# A nanobody against an HTH HARE-type domain

The binder covers two helices and their neighbouring loops on an HTH HARE-type domain-containing protein from Pirellulaceae, a surface that mixes charged and nonpolar side chains.

Target sequence: MKKAIHEIAADILSEHKKPMTADEIYGVIVAGGLYEFKAQNPKNVLRNQLRRHSTNVSGAHQASKAIFMMASNGQFTLA

Starting nanobody (VHH): EVQLVESGGGVVQPGGSLRLSCAASGFTVGLWIMYWYRQAAGIERELIASITETGSINYVDSVKGRFTISRDNSENTMYLQMNSLRAEDTGLYYCAALVVDPRTRRPRLYWGQGTLVTVSS

The two are predicted to dock like this:
């Protein structure tokens, strides 16, 4: 069963145990071949999914299972 | 097989310097996030420095300005230059790497055995 990109990001943050930027998370995903991006701007795909699953980012489209927190400097941690 | 081997630890007086090395095998140093941790006796391991695959570097406040993380991809080795050492820097220093296990496709944190740094007068 394939993992969603936000679940892959959560695995990475769980092992890293410190805040990470979307670019840092993206680098691990690409180096490990963990996700097949099909969009022209795959970093934006990841960034959007991280924001959508963050507890401190409000919006009507916020995912029902928020698993991240986003700091003001753009770094992410697990909630 | 991923392996990390630290070296360069020793006994030094306060104000002194040491350079730690972390020789890696089974992965390419420049492709993964790598870390230095330290552990004083009776305390949990503390992350002190990291360097990402994109070259971003982070330090905890207690070592900023005194410690410098670097890597040499041609030698497949990461370094920690430690200057202005203090007694509270005494501990076992570990390198670690966040590498995706090719069998399970999951990120895993791999550890070295540690190298002892003692700062005493």
């Amino acid at each position: 069963m394939k993992k969603a990109i936000h679940e892959i990001a959560a695995d990475i943050l769980s092992e890293h145990k410190k805040p990470m930027t979307a670019d840092e998370i993206y680098g691990v995903i690409v180096a490990g071949g963990l996700y097949e991006f099909k969009a022209q701007n795959p970093k934006n795909v990841l960034r959007n999914q991280l924001r959508r699953h963050s507890t401190n980012v409000s919006g009507a489209h916020q995912a029902s299972k928020a698993i991240f927190m986003m700091a003001s400097n753009g770094q992410f941690t697990l909630a | 097989e991923v392996q990390l081997v630290e070296s360069g630890g020793g006994v030094v007086q306060p104000g002194g310097s040491l350079r730690l090395s972390c020789a890696a095998s089974g992965f390419t140093v420049g492709l993964w996030i790598m870390y230095w941790y330290r552990q004083a006796a009776g305390i949990e391991r503390e992350l002190i420095a990291s360097i990402t695959e994109t070259g971003s570097i982070n330090y905890v406040d207690s070592v900023k300005g005194r410690f410098t993380i670097s890597r040499d991809n041609s030698e497949n080795t990461m370094y920690l230059q430690m200057n202005s050492l203090r007694a509270e820097d005494t501990g076992l220093y570990y390198c670690a790497a966040l590498v995706v296990d090719p069998r399970t496709r999951r990120p895993r944190l791999y550890w070295g055995q540690g190298t002892l740094v003692t700062v005493s007068s």

On the target, one helix presents D11, I12 and E15, followed by a loop bearing H16, K17, K18 and M20. The other presents D23, E24, G27, V28, A31 and G32, then leads into G33 and L34. Numbering is sequential along each chain, with no antibody scheme applied.

Every structure here is predicted, and every outcome reflects a computed assessment of the interface rather than a measurement. Each variant is compared with the parent sequence, the best design so far.

## The binding loops

I33→L + R108→E, in CDR1 and CDR3, scores below the starting sequence. Neither design can be placed reliably on the target, so contacts cannot explain the difference.

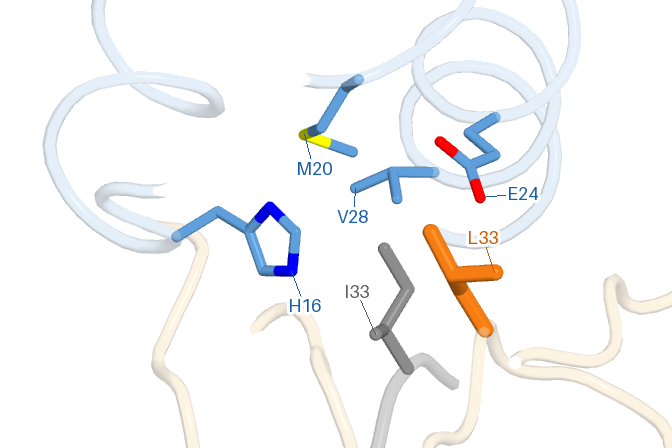
I33→L near target H16, M20, E24 and V28, with the old side chain gray, the new one orange and target residues blue. Throughout, dashed lines are the polar contacts of just the one model drawn; the text counts only contacts that most of the models share.

R105→E + P107→L, both in CDR3, gives a predicted loss. It reverses a charge and removes a backbone constraint, but the binding geometry remains uncertain.

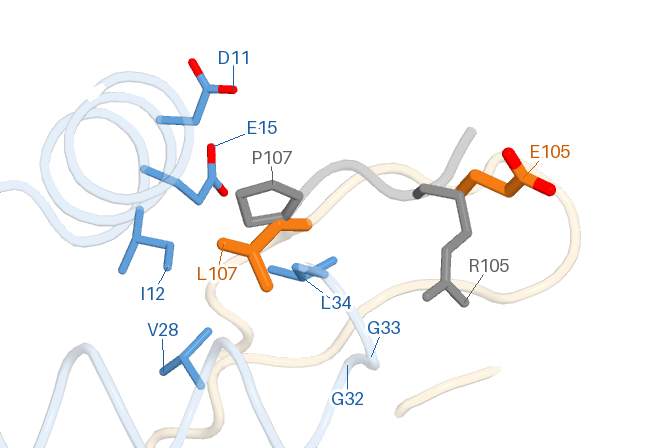
R105→E + P107→L with target D11, E15, G33 and L34.

With E53→N + R106→Y, the modelled interface improves greatly, and both mutations are carried forward. The binder now has a defined position: N53 in CDR2 rests against target E24 and hydrogen-bonds to its backbone, while Y106 in CDR3 lies against target D11 and E15. Removing a negative charge beside target D23 and E24 plausibly helps, although the two mutations cannot be separated.

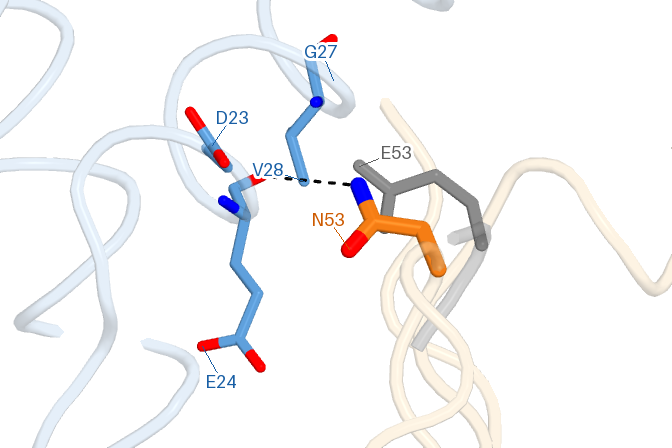
E53→N beside target D23, E24, G27 and V28.

V29→I + Y106→K scores above the parent sequence and replaces it. Position 29 in CDR1 makes no stable target contact with either side chain, and K106 gives up the tyrosine's packing. The contacts do not explain this gain, though lysine might be attracted to the acidic helix from a distance.

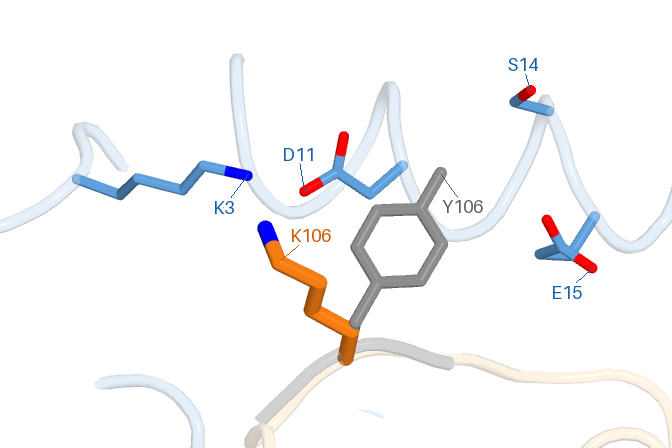
Y106→K near target K3, D11, S14 and E15.

## Around the target's E24 to L34 stretch

T52→N + S56→T in CDR2 brings a large predicted loss. N52 still hydrogen-bonds to target E24, but position 56 loses its marginal contact there. Binder T54 also loses its bond to target E24 and its packing on D23, and binder I33 leaves target H16. Preserving one bond seems insufficient when the surrounding arrangement shifts.

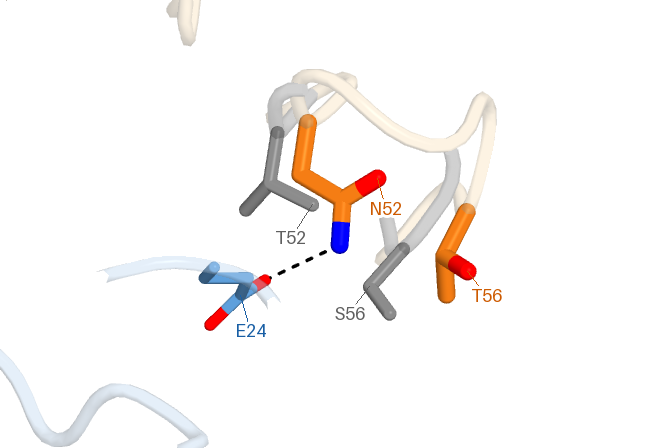
T52→N + S56→T beside target E24.

G30→S + W32→Y + I57→K + L109→F, spanning all three CDRs, is predicted to weaken binding sharply. Binder W32 covers target V28 and A31, whereas the smaller tyrosine reaches only A31. Positions 30 and 57 stay off the target, and F109 merely grazes target E15 and H16. Binder T52 and T54 lose their hydrogen bonds to target E24, so both polar and nonpolar losses may contribute.

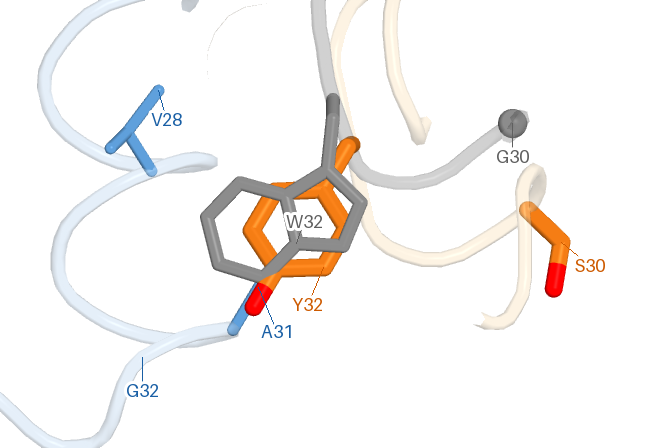
G30→S + W32→Y with target V28, A31 and G32.

V100→H + K106→E in CDR3 scores far below the parent sequence. V100 had fitted against target G32 and L34, and the variant has no reliable placement. Histidine may suit that nonpolar patch poorly, and glutamate may be repelled by the acidic helix.

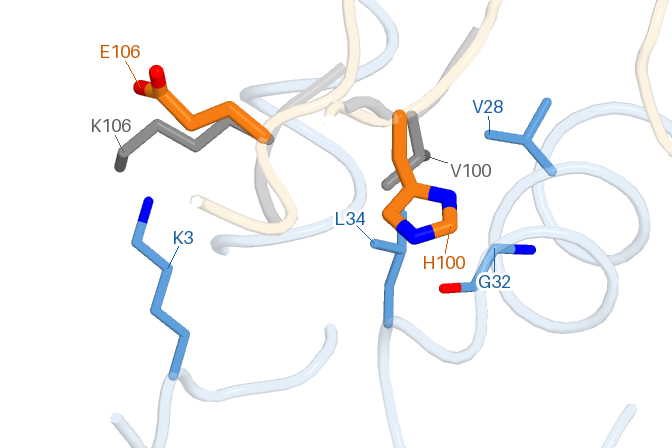
V100→H + K106→E with target K3, V28, G32 and L34.

With N53→D + R105→G, the modelled interface deteriorates severely. N53 had bonded to the backbone of target E24, and R105 to that of target G33; their replacements only brush target G27 and L34, respectively. CDR1 gains some packing, but binder T52 loses its bond to target E24. Charge repulsion and the missing arginine are both plausible causes.

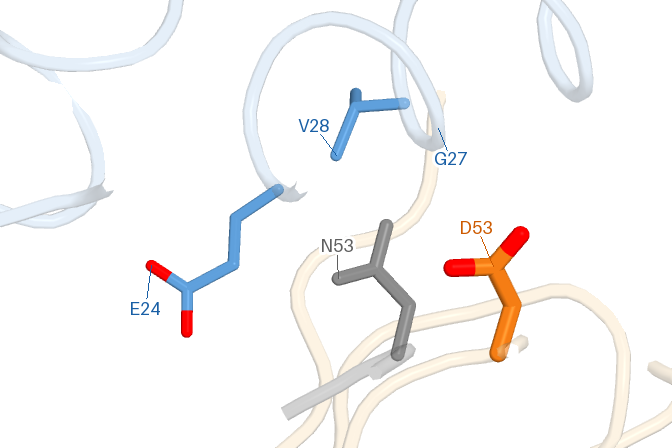
N53→D near target E24, G27 and V28.

I33→R + L109→I produces a large predicted loss. In the parent sequence, I33 leans on target H16 and L109 skims target E15, whereas the variant's position is uncertain. A long, charged arginine may be hard to accommodate where isoleucine sat.

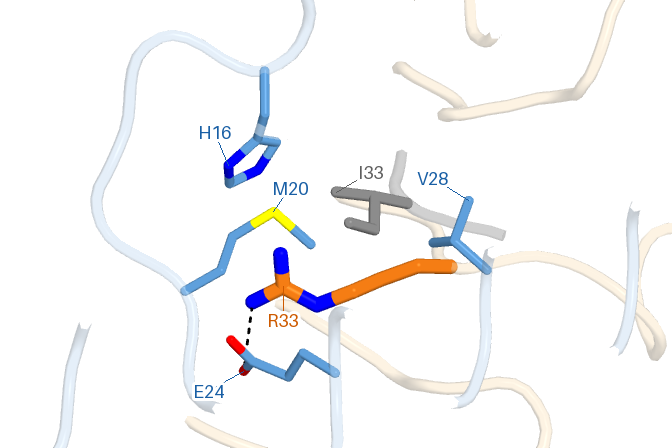
I33→R among target H16, M20, E24 and V28.

L31→W + V100→I scores about level with the parent sequence and is not kept. W31 in CDR1 presses on target A31, which leucine scarcely reached, and I100 adds target V28 to its contacts with G32 and L34. There appears to be room for this nonpolar bulk, without a net benefit.

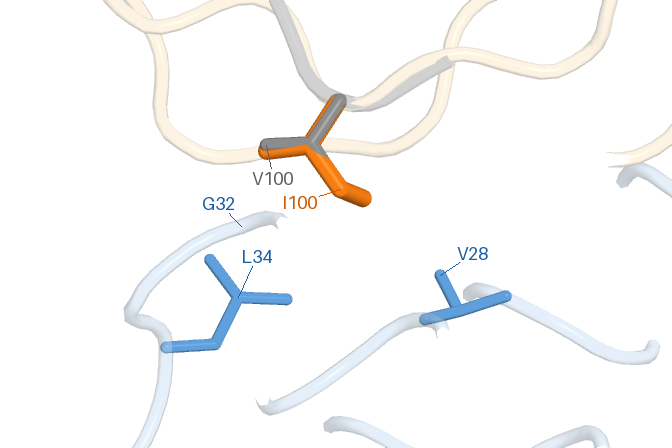
V100→I beside target V28, G32 and L34.

## The target's D11 to K18 stretch and the adjacent helix

N58→D + L98→V + P102→H + K106→R is predicted to strengthen binding, and becomes the parent sequence. D58 in CDR2 forms a salt bridge with target K18, where asparagine had no lasting contact. In CDR3, V98 retains target E15 and adds H16, while position 102 stays clear of the target. R106 gains a salt bridge to target D11, despite approaching the positive target K3. Binder Y35 loses its hold on target H16. The new charge pairs plausibly outweigh these costs, but no mutation can be credited alone.

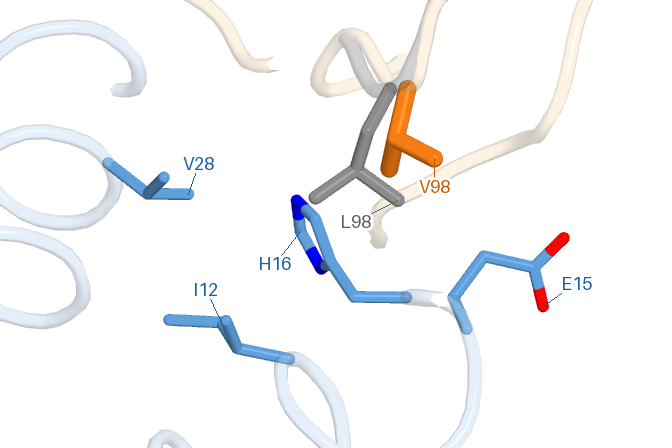
L98→V with target I12, E15, H16 and V28.

A large predicted loss follows L31→S + N53→E + V98→L + H102→P. S31 retains little contact with target A31, L98 loses target H16, and position 102 remains uninvolved. E53 bonds to the backbone of target G27 instead of E24, and binder T52 loses its bond to target E24. This is consistent with an acidic side chain unsettling CDR2.

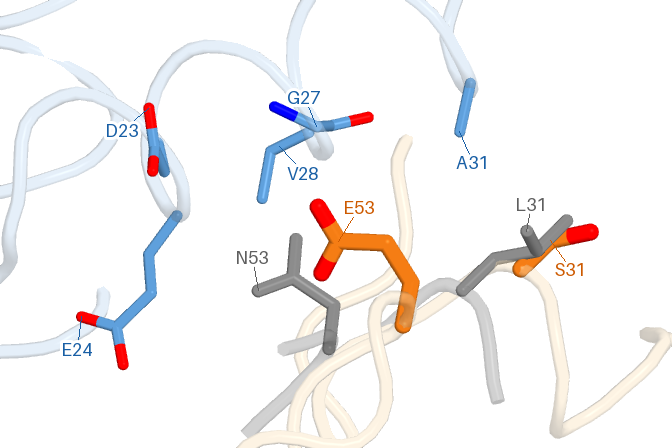
L31→S + N53→E near target D23, E24, G27 and A31.

T54→V + V98→I + V100→T + R105→Y scores far below the parent sequence. Packing at positions 54, 98 and 100 persists, but V54 lacks the hydroxyl needed to bond to target E24. Y105 lies against target L34, giving up arginine's bond to the target G33 backbone. Similar shape apparently cannot replace polar chemistry.

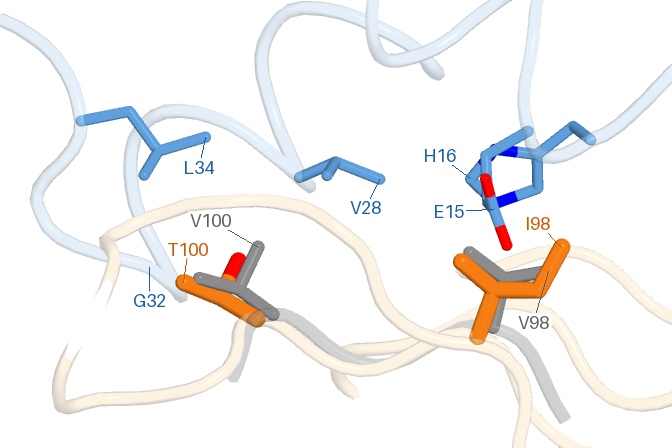
V98→I + V100→T with target E15, H16, G32 and L34.

N53→D + R106→K is predicted to weaken binding greatly. The parent residues bond to the target E24 backbone and pair with target D11, respectively, and the variant cannot be positioned with confidence. Since K106 was tolerated in an earlier parent sequence, the new negative charge is the likelier cause.

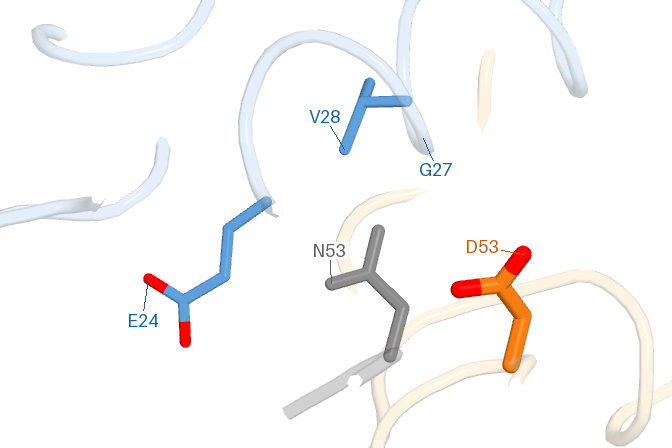
N53→D with target E24, G27 and V28.

## CDR1 and CDR3 across the two helices

Under W32→H + L109→W, the modelled interface deteriorates sharply. The binder sits differently: H32 loses tryptophan's contacts with target V28 and A31, while position 109 trades a backbone hydrogen bond to target E15 for packing against target E24 and V28. The new tryptophan may be drawn toward the surface the old one vacated.

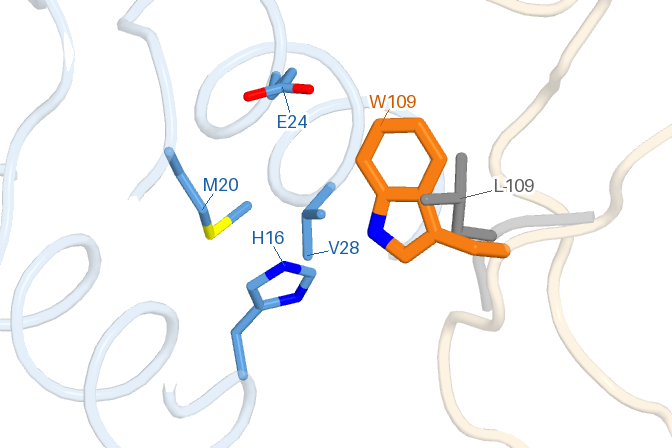
L109→W near target H16, M20, E24 and V28, with the old binder laid onto the new pose.

W32→V + V100→Y gives a large predicted loss. V32 is probably too short to reach target V28 and A31. Y100 keeps target L34 but loses G32, and binder R105 loses its bond to target G33, suggesting that the ring displaces part of CDR3.

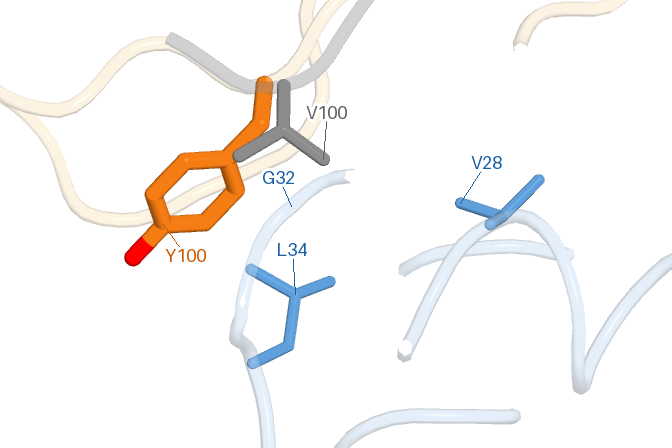
V100→Y beside target V28, G32 and L34.

## CDR2 and CDR3 around the connecting loop

N53→D + V98→L scores far below the parent sequence. L98 preserves contact with target E15 and H16. D53 still touches target E24, but its hydrogen bond moves to the backbone of target V28, and binder L31 loses its packing on target A31. Earlier parent sequences carried L98, so suspicion again falls on aspartate.

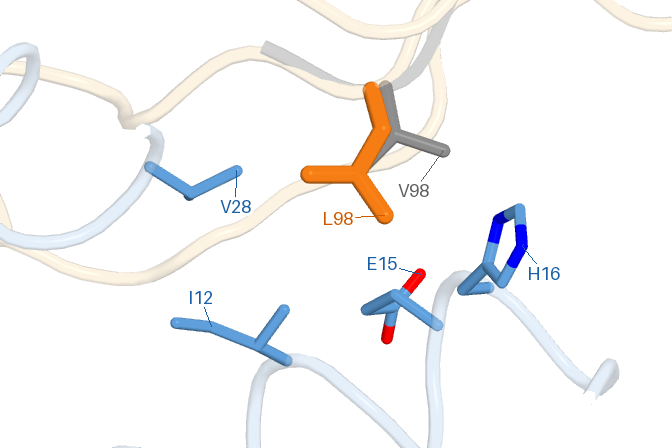
V98→L with target I12, E15, H16 and V28.

S50→F + L109→F is predicted to weaken binding substantially. In CDR2, S50 hardly reached target K18; F50 lies against target H16 and K18, and binder D58 loses its salt bridge. F109 loses the backbone bond to target E15. The added rings may crowd out these polar interactions.

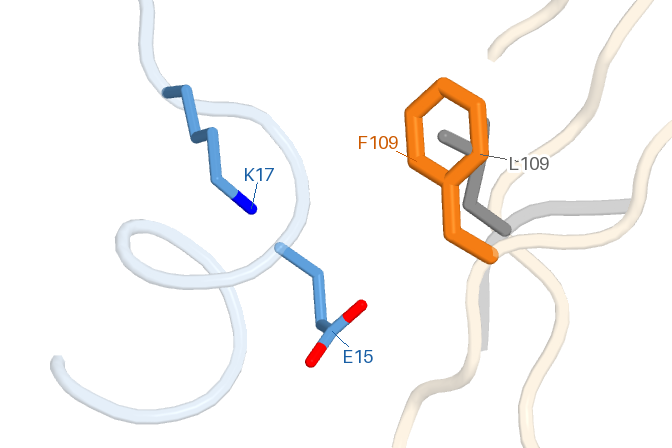
L109→F near target E15 and K17.

With N53→S + V98→F + P107→K + R108→N, the modelled interface deteriorates greatly. No dependable placement remains. Previously, N53 bonded to target E24, V98 met target E15 and H16, P107 lay across target D11, I12 and E15, and R108 grazed target E15. With so much altered, the cause is unresolved.

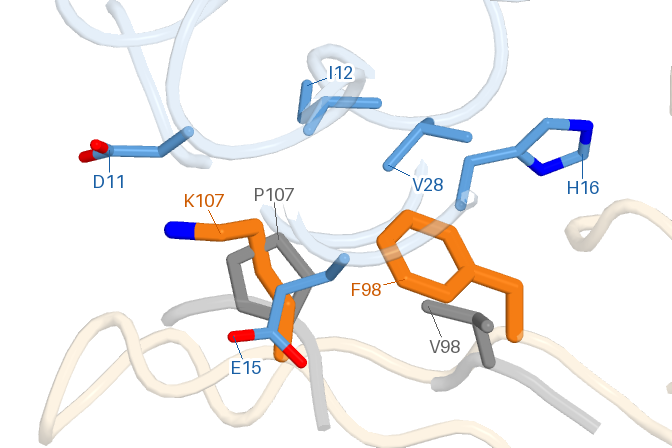
V98→F + P107→K with target D11, I12, E15 and H16.

## The whole interface

The best design carries V29→I + E53→N + N58→D + L98→V + P102→H, with position 106 back at its original arginine. It scores far above the start, and its interface is confidently predicted.

Final sequence: EVQLVESGGGVVQPGGSLRLSCAASGFTIGLWIMYWYRQAAGIERELIASITNTGSIDYVDSVKGRFTISRDNSENTMYLQMNSLRAEDTGLYYCAAVVVDHRTRRPRLYWGQGTLVTVSS

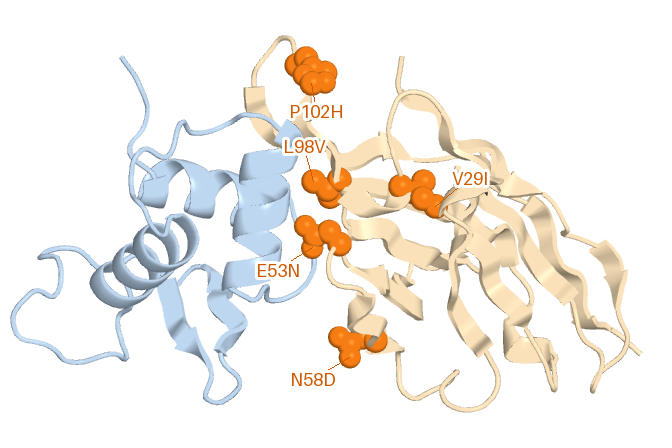
The final complex, with the target pale blue, the binder pale orange and side chains that differ from the start as orange spheres.

The predictions favor neutral hydrogen-bonding side chains around target E24, supplied by binder T52, N53 and T54. They favor nonpolar packing alongside: a large aromatic W32 over target V28 and A31, I33 against target H16, and valine or isoleucine at position 100 against target G32 and L34.

Compact V98 and P107 on the binder cover the region around target E15, which also bonds to the backbone of binder L109. Charged binder residues complete the interface, with D58 facing target K18, R106 facing target D11, and R105 reaching the target G33 backbone.

Because mutations always came in groups, these preferences are inferences. The most consistent predicted liability is an acidic residue at binder position 53. The predictions also argue against shrinking W32, removing the hydroxyl of T54, placing arginine at 33, or introducing aromatic rings at 50, 98, 100 or 109.